The site on this universal stress family protein from unclassified Phascolarctobacterium posed a mixed chemical problem. A binder had to satisfy the backbone of an exposed strand, cover the hydrophobic side chains beside it, and accommodate the charges on a neighboring helix. All structures and binding effects described here were predicted, and none were measured.

Target sequence: MKKIFVAIDGSEHAWKALDYAAELAKGMKCSLFVYTALKPSDSGALLAMYDMDDPMLATEVSGLDDLGDKLLAQAKERIGGSVEAEYEYQVGYPPEMILSAAEKSGAGMIVMGSRGLSGIKELLLGSVSNHIVHYAKVPVVIVK

Starting minibinder, 63 residues: MTPEERKKMYKEQMKAILKVSKKLGIPSTFFFLALGYEPDENTYYDPEHGKPAAKLDPDTELN

Folding the sequences together gives this model.
């Protein structure tokens, strides 16, 4: 295995998953692929689906690009040079974009955060992580 | 990859995951479908308790 894929969304769970993935990549002597999928608003998705040339769509795309750049810059700062890493964002529906990006990256493992484990030791998955666990073709590590 | 090589690979990955979980004090769950288990019945390992909080993949056991 040469690459670990980690999905982030700016949540505290995602930042823990990033730290976890970086340590795992160091221990396994592989590189890291840091990815974020940015979900457009419902109105932005409708404008894009109907191929509407609307200034609101251009504004939304610019805002998502800014968010993507910011999230990846924060990820770069958090990891520093501790592990070899690539960084990418894309706009789209997160579960499908993450699966597609992970497959295209050639990663042998996906790491991502979960929605909270309660103090009763049960694993609760968010909708995105639950989808990834069901459909991923490589091992998935869910980080609390 | 043969099934035996895949099983060995997953055991090595599980060992690495346990080390990281212990080092960072962060619980994690390892899921893989390569051996036909159901995602809803996945097991996980909680390193804060020194053993799995639920059953791991049937072909992989860690203490």
């Amino acid at each position: 295995m040469k690459k670990i894929f980690v999905a982030i969304d700016g949540s505290e769970h995602a930042w823990k998953a990033l730290d976890y993935a970086a340590e795992l990549a160091k221990g396994m002597k592989c590189s890291l692929f840091v990815y974020t999928a940015l979900k457009p608003s419902d109105s932005g998705a409708l404008l894009a689906m109907y191929d509407m040339d609307d200034p609101m769509l251009a504004t939304e795309v610019s805002g998502l690009d800014d968010l993507g750049d910011k999230l990846l810059a924060q990820a770069k700062e958090r990891i520093g040079g501790s592990v070899e890493a690539e960084y990418e964002y894309q706009v789209g529906y997160p579960p499908e974009m993450i699966l597609s990006a992970a497959e295209k990256s050639g990663a042998g493992m996906i790491v991502m955060g979960s929605r909270g484990l309660s103090g009763i030791k049960e694993l609760l998955l968010g909708s995105v992580s639950n989808h990834i666990v069901h459909y991923a073709k490589v091992p998935v590590v869910i980080v609390k | 990859m043969t099934p035996e090589e895949r099983k060995k690979m997953y055991k090595e990955q599980m060992k690495a995951i346990l080390k990281v979980s212990k080092k960072l004090g962060i619980p994690s769950t390892f899921f893989f479908l390569a051996l036909g288990y159901e995602p809803d019945e996945n097991t996980y390992y909680d390193p804060e308790h020194g053993k799995p909080a639920a059953k791991l993949d049937p072909d992989t056991e860690l203490n």

The binder's first helix lay across target Tyr20, Glu23, Leu24 and Met28, while its first strand made backbone hydrogen bonds with target Val140 and Ile142. Each variant was compared with the parent sequence, the best design up to that point.

## Variant 1

S28A+T29Y+F31Y was predicted to bind worse and was dropped. Binder Ser28 had hydrogen-bonded to target Tyr20, while binder Thr29 and Phe31 paired with the target strand. Alanine lacks the serine hydroxyl, and both tyrosines added bulk. The variant had no reliable pose, so neither change could be singled out.

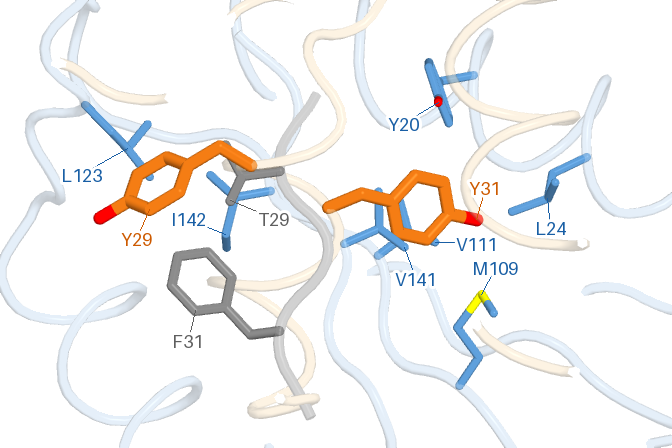
F31Y and T29Y overlaid on the parent pose near target Leu123, Val141 and Ile142, with old side chains gray, new ones orange and target residues blue. Here and below, any dashes link polar atoms that lie close in one sampled model; the discussion ignores those that don't recur across predictions.

## Variant 2

Y10E+V20I+D40N came out behind in the prediction. Binder Tyr10 had rested on target Pro139, and binder Val20 against target Tyr20, Glu23 and Leu24; the binder's loop residue Asp40 had no lasting contact. Replacing a ring with a charge beside proline may have cost nonpolar contact, but the variant's placement was too uncertain to tell.

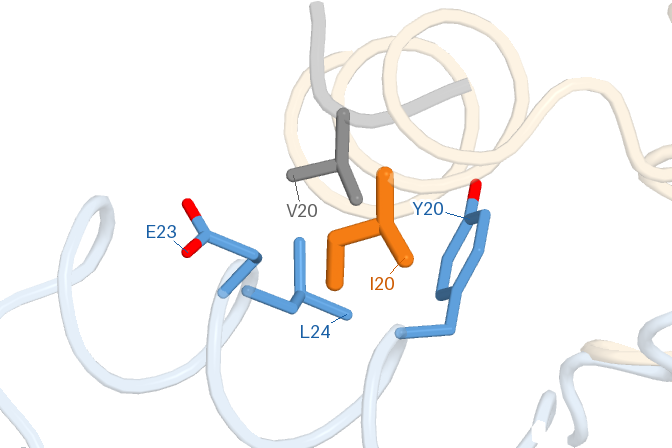
V20I overlaid on the parent pose beside target Tyr20, Glu23 and Leu24.

## Variant 3

A16W was less likely to bind, by the model. The methyl group of Ala16, on the binder's first helix, had touched target Met28. No dependable pose emerged with tryptophan, suggesting that an indole was too large for this spot.

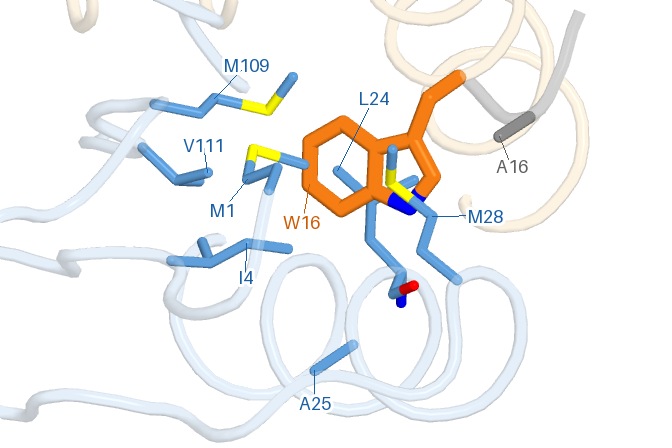
A16W overlaid on the parent pose near target Leu24, Met28 and Met109.

## Variant 4

T29Y+F31Y+H49T was predicted to bind better and became the parent sequence. Both tyrosines preserved the strand's backbone hydrogen bonds. Binder Tyr29 kept target Leu123 and also reached Lys144, while binder Tyr31 held target Val133 and Ile142 but left Leu123. Binder Phe32 gained target Val138, binder Phe30 lost target Val141, and loop position 49 had no steady contact before or after.

The same tyrosines had appeared in variant 1, so the difference pointed to keeping binder Ser28, adding Thr49, or both.

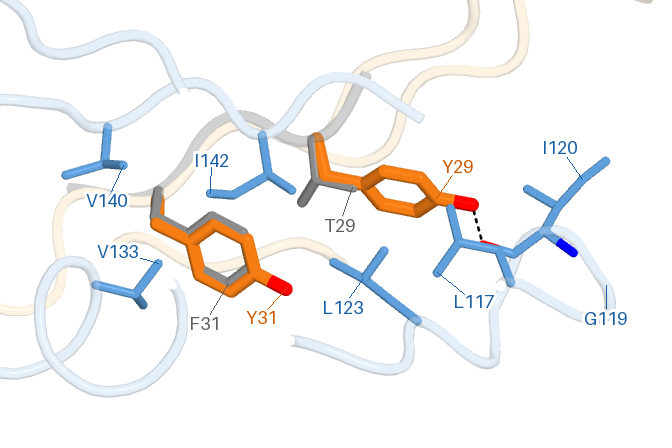
F31Y and T29Y with target Leu123, Val133, Val140 and Ile142.

## Variant 5

Y31L was predicted to destabilize the complex greatly. Binder Tyr31 had covered target Val133 and Ile142 while its backbone bonded to target Val140. Leucine is hydrophobic too, yet it gave no trustworthy pose. The broad, flat ring probably supplied a fit that a smaller aliphatic group could not.

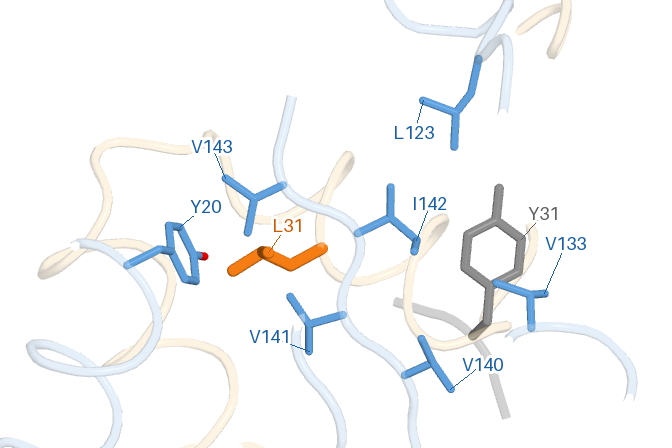
Y31L overlaid on the parent pose near target Val133, Val140 and Ile142.

## Variant 6

V20W was far inferior by the score. Binder Val20 had nestled against target Tyr20, Glu23 and Leu24, where the two helices met. The variant could not be placed with confidence. As at binder position 16, tryptophan likely demanded more room than the helices allowed.

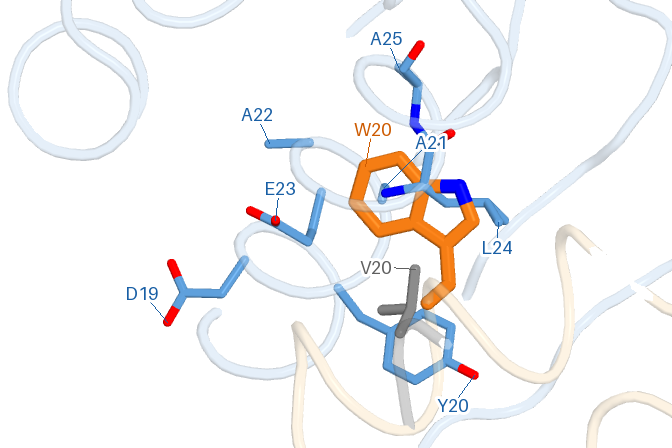
V20W overlaid on the parent pose against target Tyr20, Glu23 and Leu24.

## Variant 7

L33V came out far ahead in the prediction and was carried forward. In the loop after the binder's first strand, Leu33 had contacted target Val133 and His134; valine instead met target Lys137, Val138 and Pro139. The pose shifted, bringing binder Ile17, Tyr29 and Thr49 against target Tyr20, Leu124 and Val133, respectively, while binder Phe32 left target Val138. The shorter side chain may have let the whole binder settle more favorably.

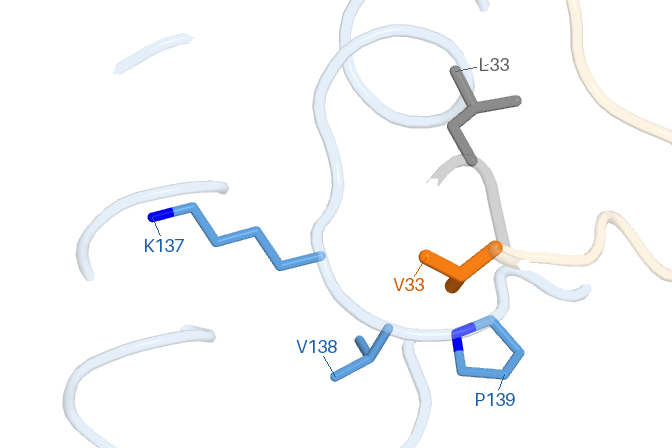
L33V near target Lys137, Val138 and Pro139, with the old binder overlaid on the new pose.

## Variant 8

I17A+I26K+Y29I was predicted to bind much worse. Binder Ile17 had covered target Tyr20, Leu24, Met109 and Val141, whereas alanine retained only the backbone hydrogen bond to that tyrosine. Lysine at binder position 26 lost the isoleucine's contacts with target Lys16 and Tyr20.

In a shifted pose, binder Ile29 met target Tyr20, Val141 and Val143, and the backbone bond to target Ile142 passed to binder Phe30. The hydrogen bonds from binder Ser21 and Pro27 disappeared. Lost hydrophobic cover and slipped strand pairing probably both contributed.

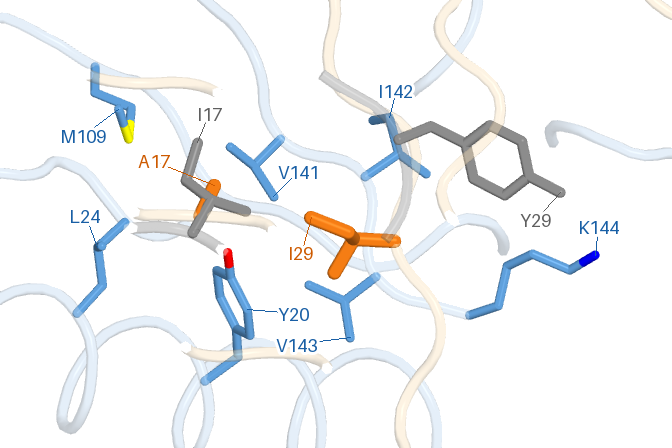
Y29I and I17A with target Tyr20, Leu24, Val141 and Val143.

## Variant 9

By the model, I17F+V20E+S28D was far less likely to bind. Binder Ile17, Val20 and Ser28 had all touched target Tyr20. The mutations put a larger ring and two carboxylates around it, one near target Glu23. Crowding, charge burial and repulsion were all plausible, but no reliable pose distinguished them.

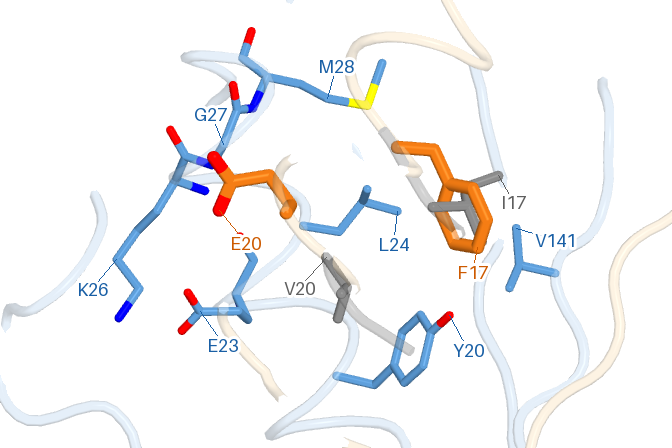
I17F and V20E overlaid on the parent pose near target Tyr20, Glu23, Leu24 and Val141.

## Variant 10

Y31I fell far behind in the prediction. With the ring over target Val133 and Ile142 gone, the binder had no convincing placement. Isoleucine generally suits strands, so this result, together with Y31L, suggested that hydrophobicity and strand preference could not replace aromatic shape.

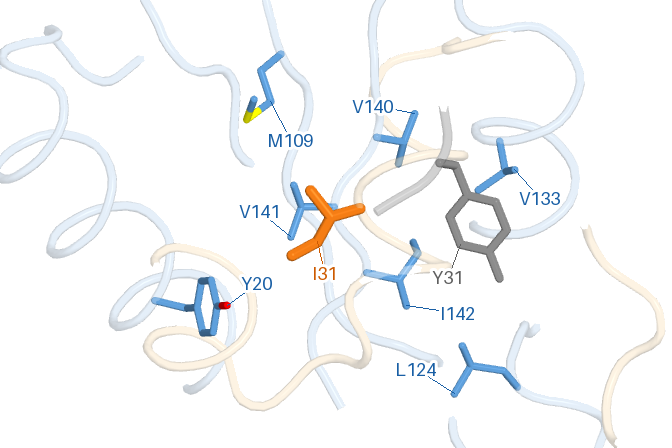
Y31I overlaid on the parent pose near target Val133, Val140 and Ile142.

## Variant 11

Y29N+Y31D+K51R was predicted to destabilize the complex severely. The binder's two tyrosines had covered target Leu124, Val133 and Ile142. Lys51, on its third strand, had touched target Val133 and His134 and hydrogen-bonded to the Ala136 backbone. No clear pose remained. Small polar groups probably suited this nonpolar surface poorly, although the arginine's effect was not isolated.

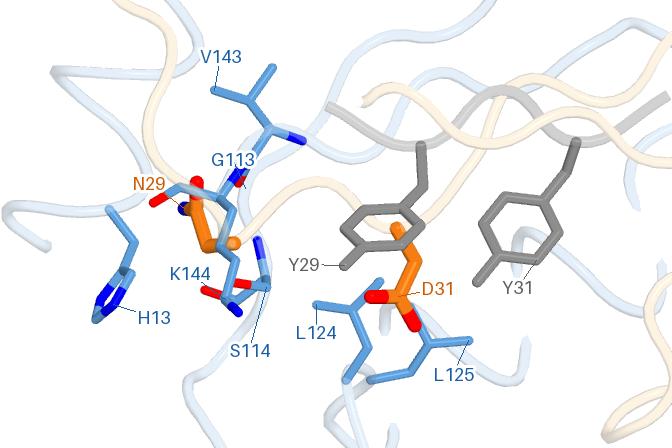
Y31D and Y29N overlaid on the parent pose near target Leu124, Leu125 and Lys144.

## Variant 12

F30W+Y31L was much inferior by the score. Binder Phe30 had leaned on target Pro139, and binder Tyr31 on target Val133 and Ile142; the variant's pose was unresolved. Y31L alone had already caused a large predicted loss, so little could be learned about the tryptophan.

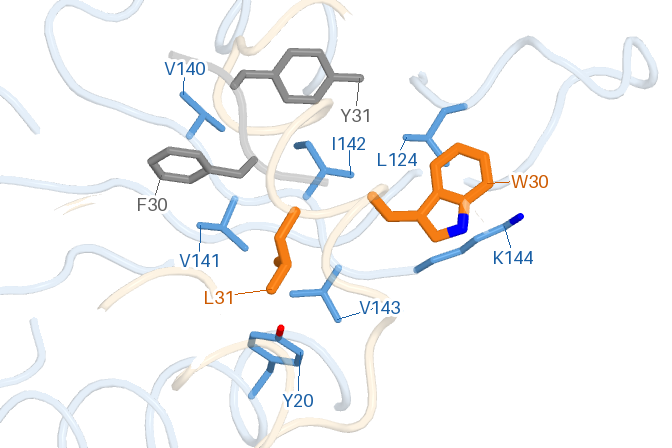
Y31L and F30W overlaid on the parent pose along target Val140, Val141 and Ile142.

## Variant 13

A34N came out about level in the prediction and was not kept. Neither alanine nor asparagine at this binder loop position made a persistent target contact, consistent with a site outside the interface.

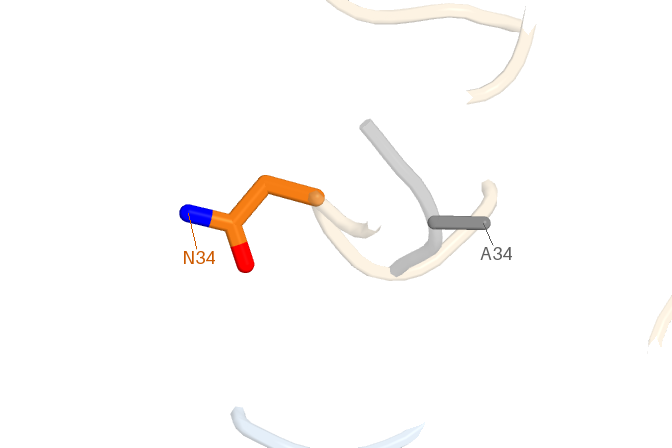
A34N, with no target residue close enough to be drawn.

## Variant 14

L24R+Y29F was predicted to bind far worse. On the binder helix, Arg24 kept the leucine's contacts with target Tyr20 and Glu23 and formed salt bridges to target Asp19 and Glu23. Binder Phe29 retained target Leu124 and the strand pairing, and it joined binder Pro27 against target Lys144. However, binder Ile26 lost target Tyr20, and binder Lys51 lost target Val133. These contacts did not readily explain so large a drop, and new salt bridges were evidently no guarantee of improvement.

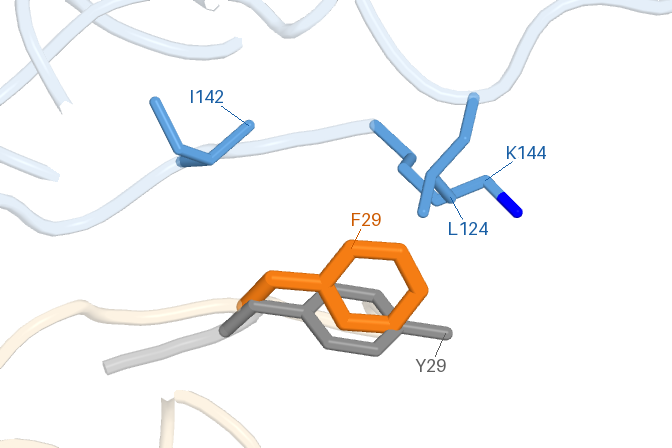
Y29F with target Leu124, Ile142 and Lys144.

## Variant 15

S28F+Y29S+F30W was much less likely to bind, by the model. These consecutive binder strand positions had contacted target Tyr20, Leu124 and Pro139, respectively, and the variant found no dependable pose. Losing the hydrogen bond from binder Ser28, removing a ring at 29 or enlarging one at 30 could each have disturbed the fit.

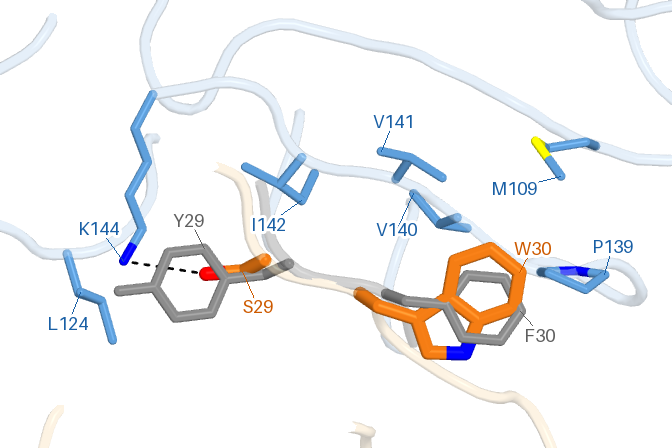
F30W and Y29S with target Leu124, Pro139 and Ile142.

## Variant 16

V33E+P52I was superior by the score and became the parent sequence. Binder Glu33 gave up the valine's packing on target Lys137, Val138 and Pro139, and only grazed target Ala136 and Lys137. Position 52, on the binder's third strand, had no steady contact either way. Elsewhere, binder Tyr29 gained target Lys144, and binder Lys51 added a hydrogen bond to the backbone of target Val133.

Removing proline may have regularized that strand, and glutamate may have been attracted to target Lys137, though no salt bridge appeared. Neither mutation was tested alone.

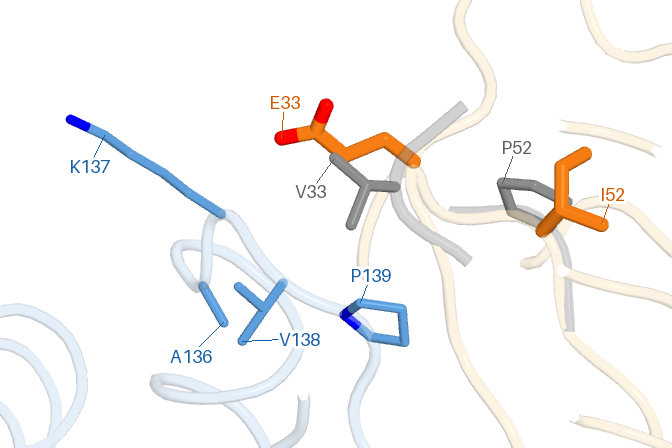
V33E and P52I with target Ala136, Lys137, Val138 and Pro139.

## Variant 17

A16N+P27E left predicted binding essentially unchanged, and the parent sequence stayed. Binder Asn16 still touched target Met28. Binder Glu27 kept the backbone hydrogen bond to target Lys144 and also lay against that residue. Both positions seemed to tolerate these polar replacements, although opposing effects could have cancelled.

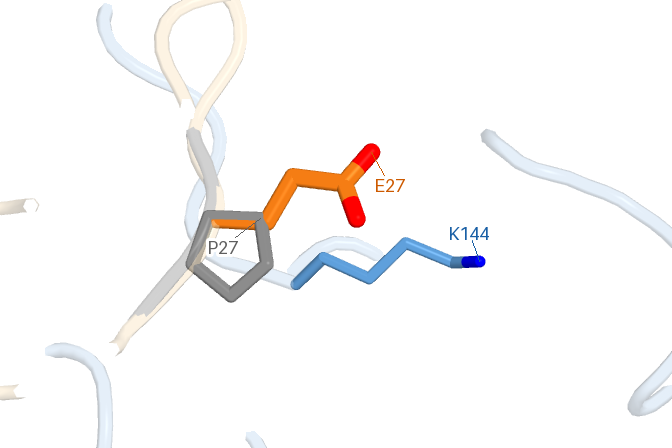
P27E beside target Lys144.

## The resulting design

The best design was variant 16, which carried T29Y+F31Y+L33E+H49T+P52I relative to the start. It was predicted to bind far better than the starting minibinder, with a confidently modelled interface.

Final sequence: MTPEERKKMYKEQMKAILKVSKKLGIPSYFYFEALGYEPDENTYYDPETGKIAAKLDPDTELN

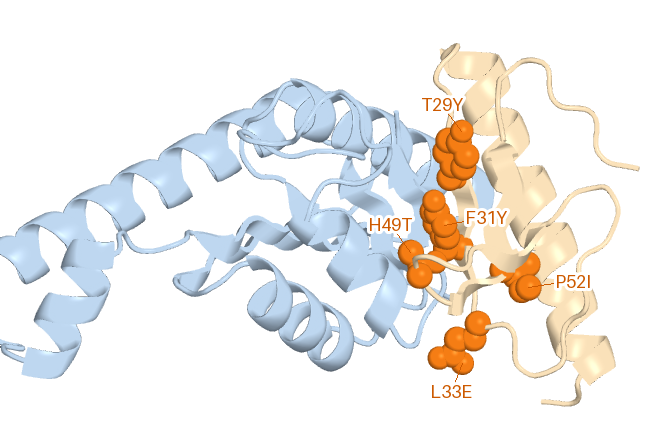
The final complex, with the target pale blue, the binder pale orange and side chains that differ from the start as orange spheres.

## What this target wants

The predictions favored a binder strand paired with target Val140 and Ile142 and carrying tyrosines at 29 and 31. The evidence for a ring was clearest at binder position 31, over target Val133 and Ile142, where leucine and isoleucine each fared far worse. Binder Tyr10, Phe30 and Phe32 added aromatic cover on target Pro139.

Around target Tyr20, the favored binder placed aliphatic Ile17, Val20, Leu24 and Ile26 alongside hydrogen-bonding Ser21 and Ser28, though most of these were not tested singly. At the edges, binder Lys23 formed a salt bridge with target Glu23, and binder Lys51 bonded to the target backbone. At binder position 33, valine was strongly preferred to leucine, and glutamate did better still when combined with Ile52.

The predictions argued against tryptophan at binder positions 16 and 20, against losing the ring at 31 and, from combined mutations only, against introducing charged or small polar groups over the target's hydrophobic surface.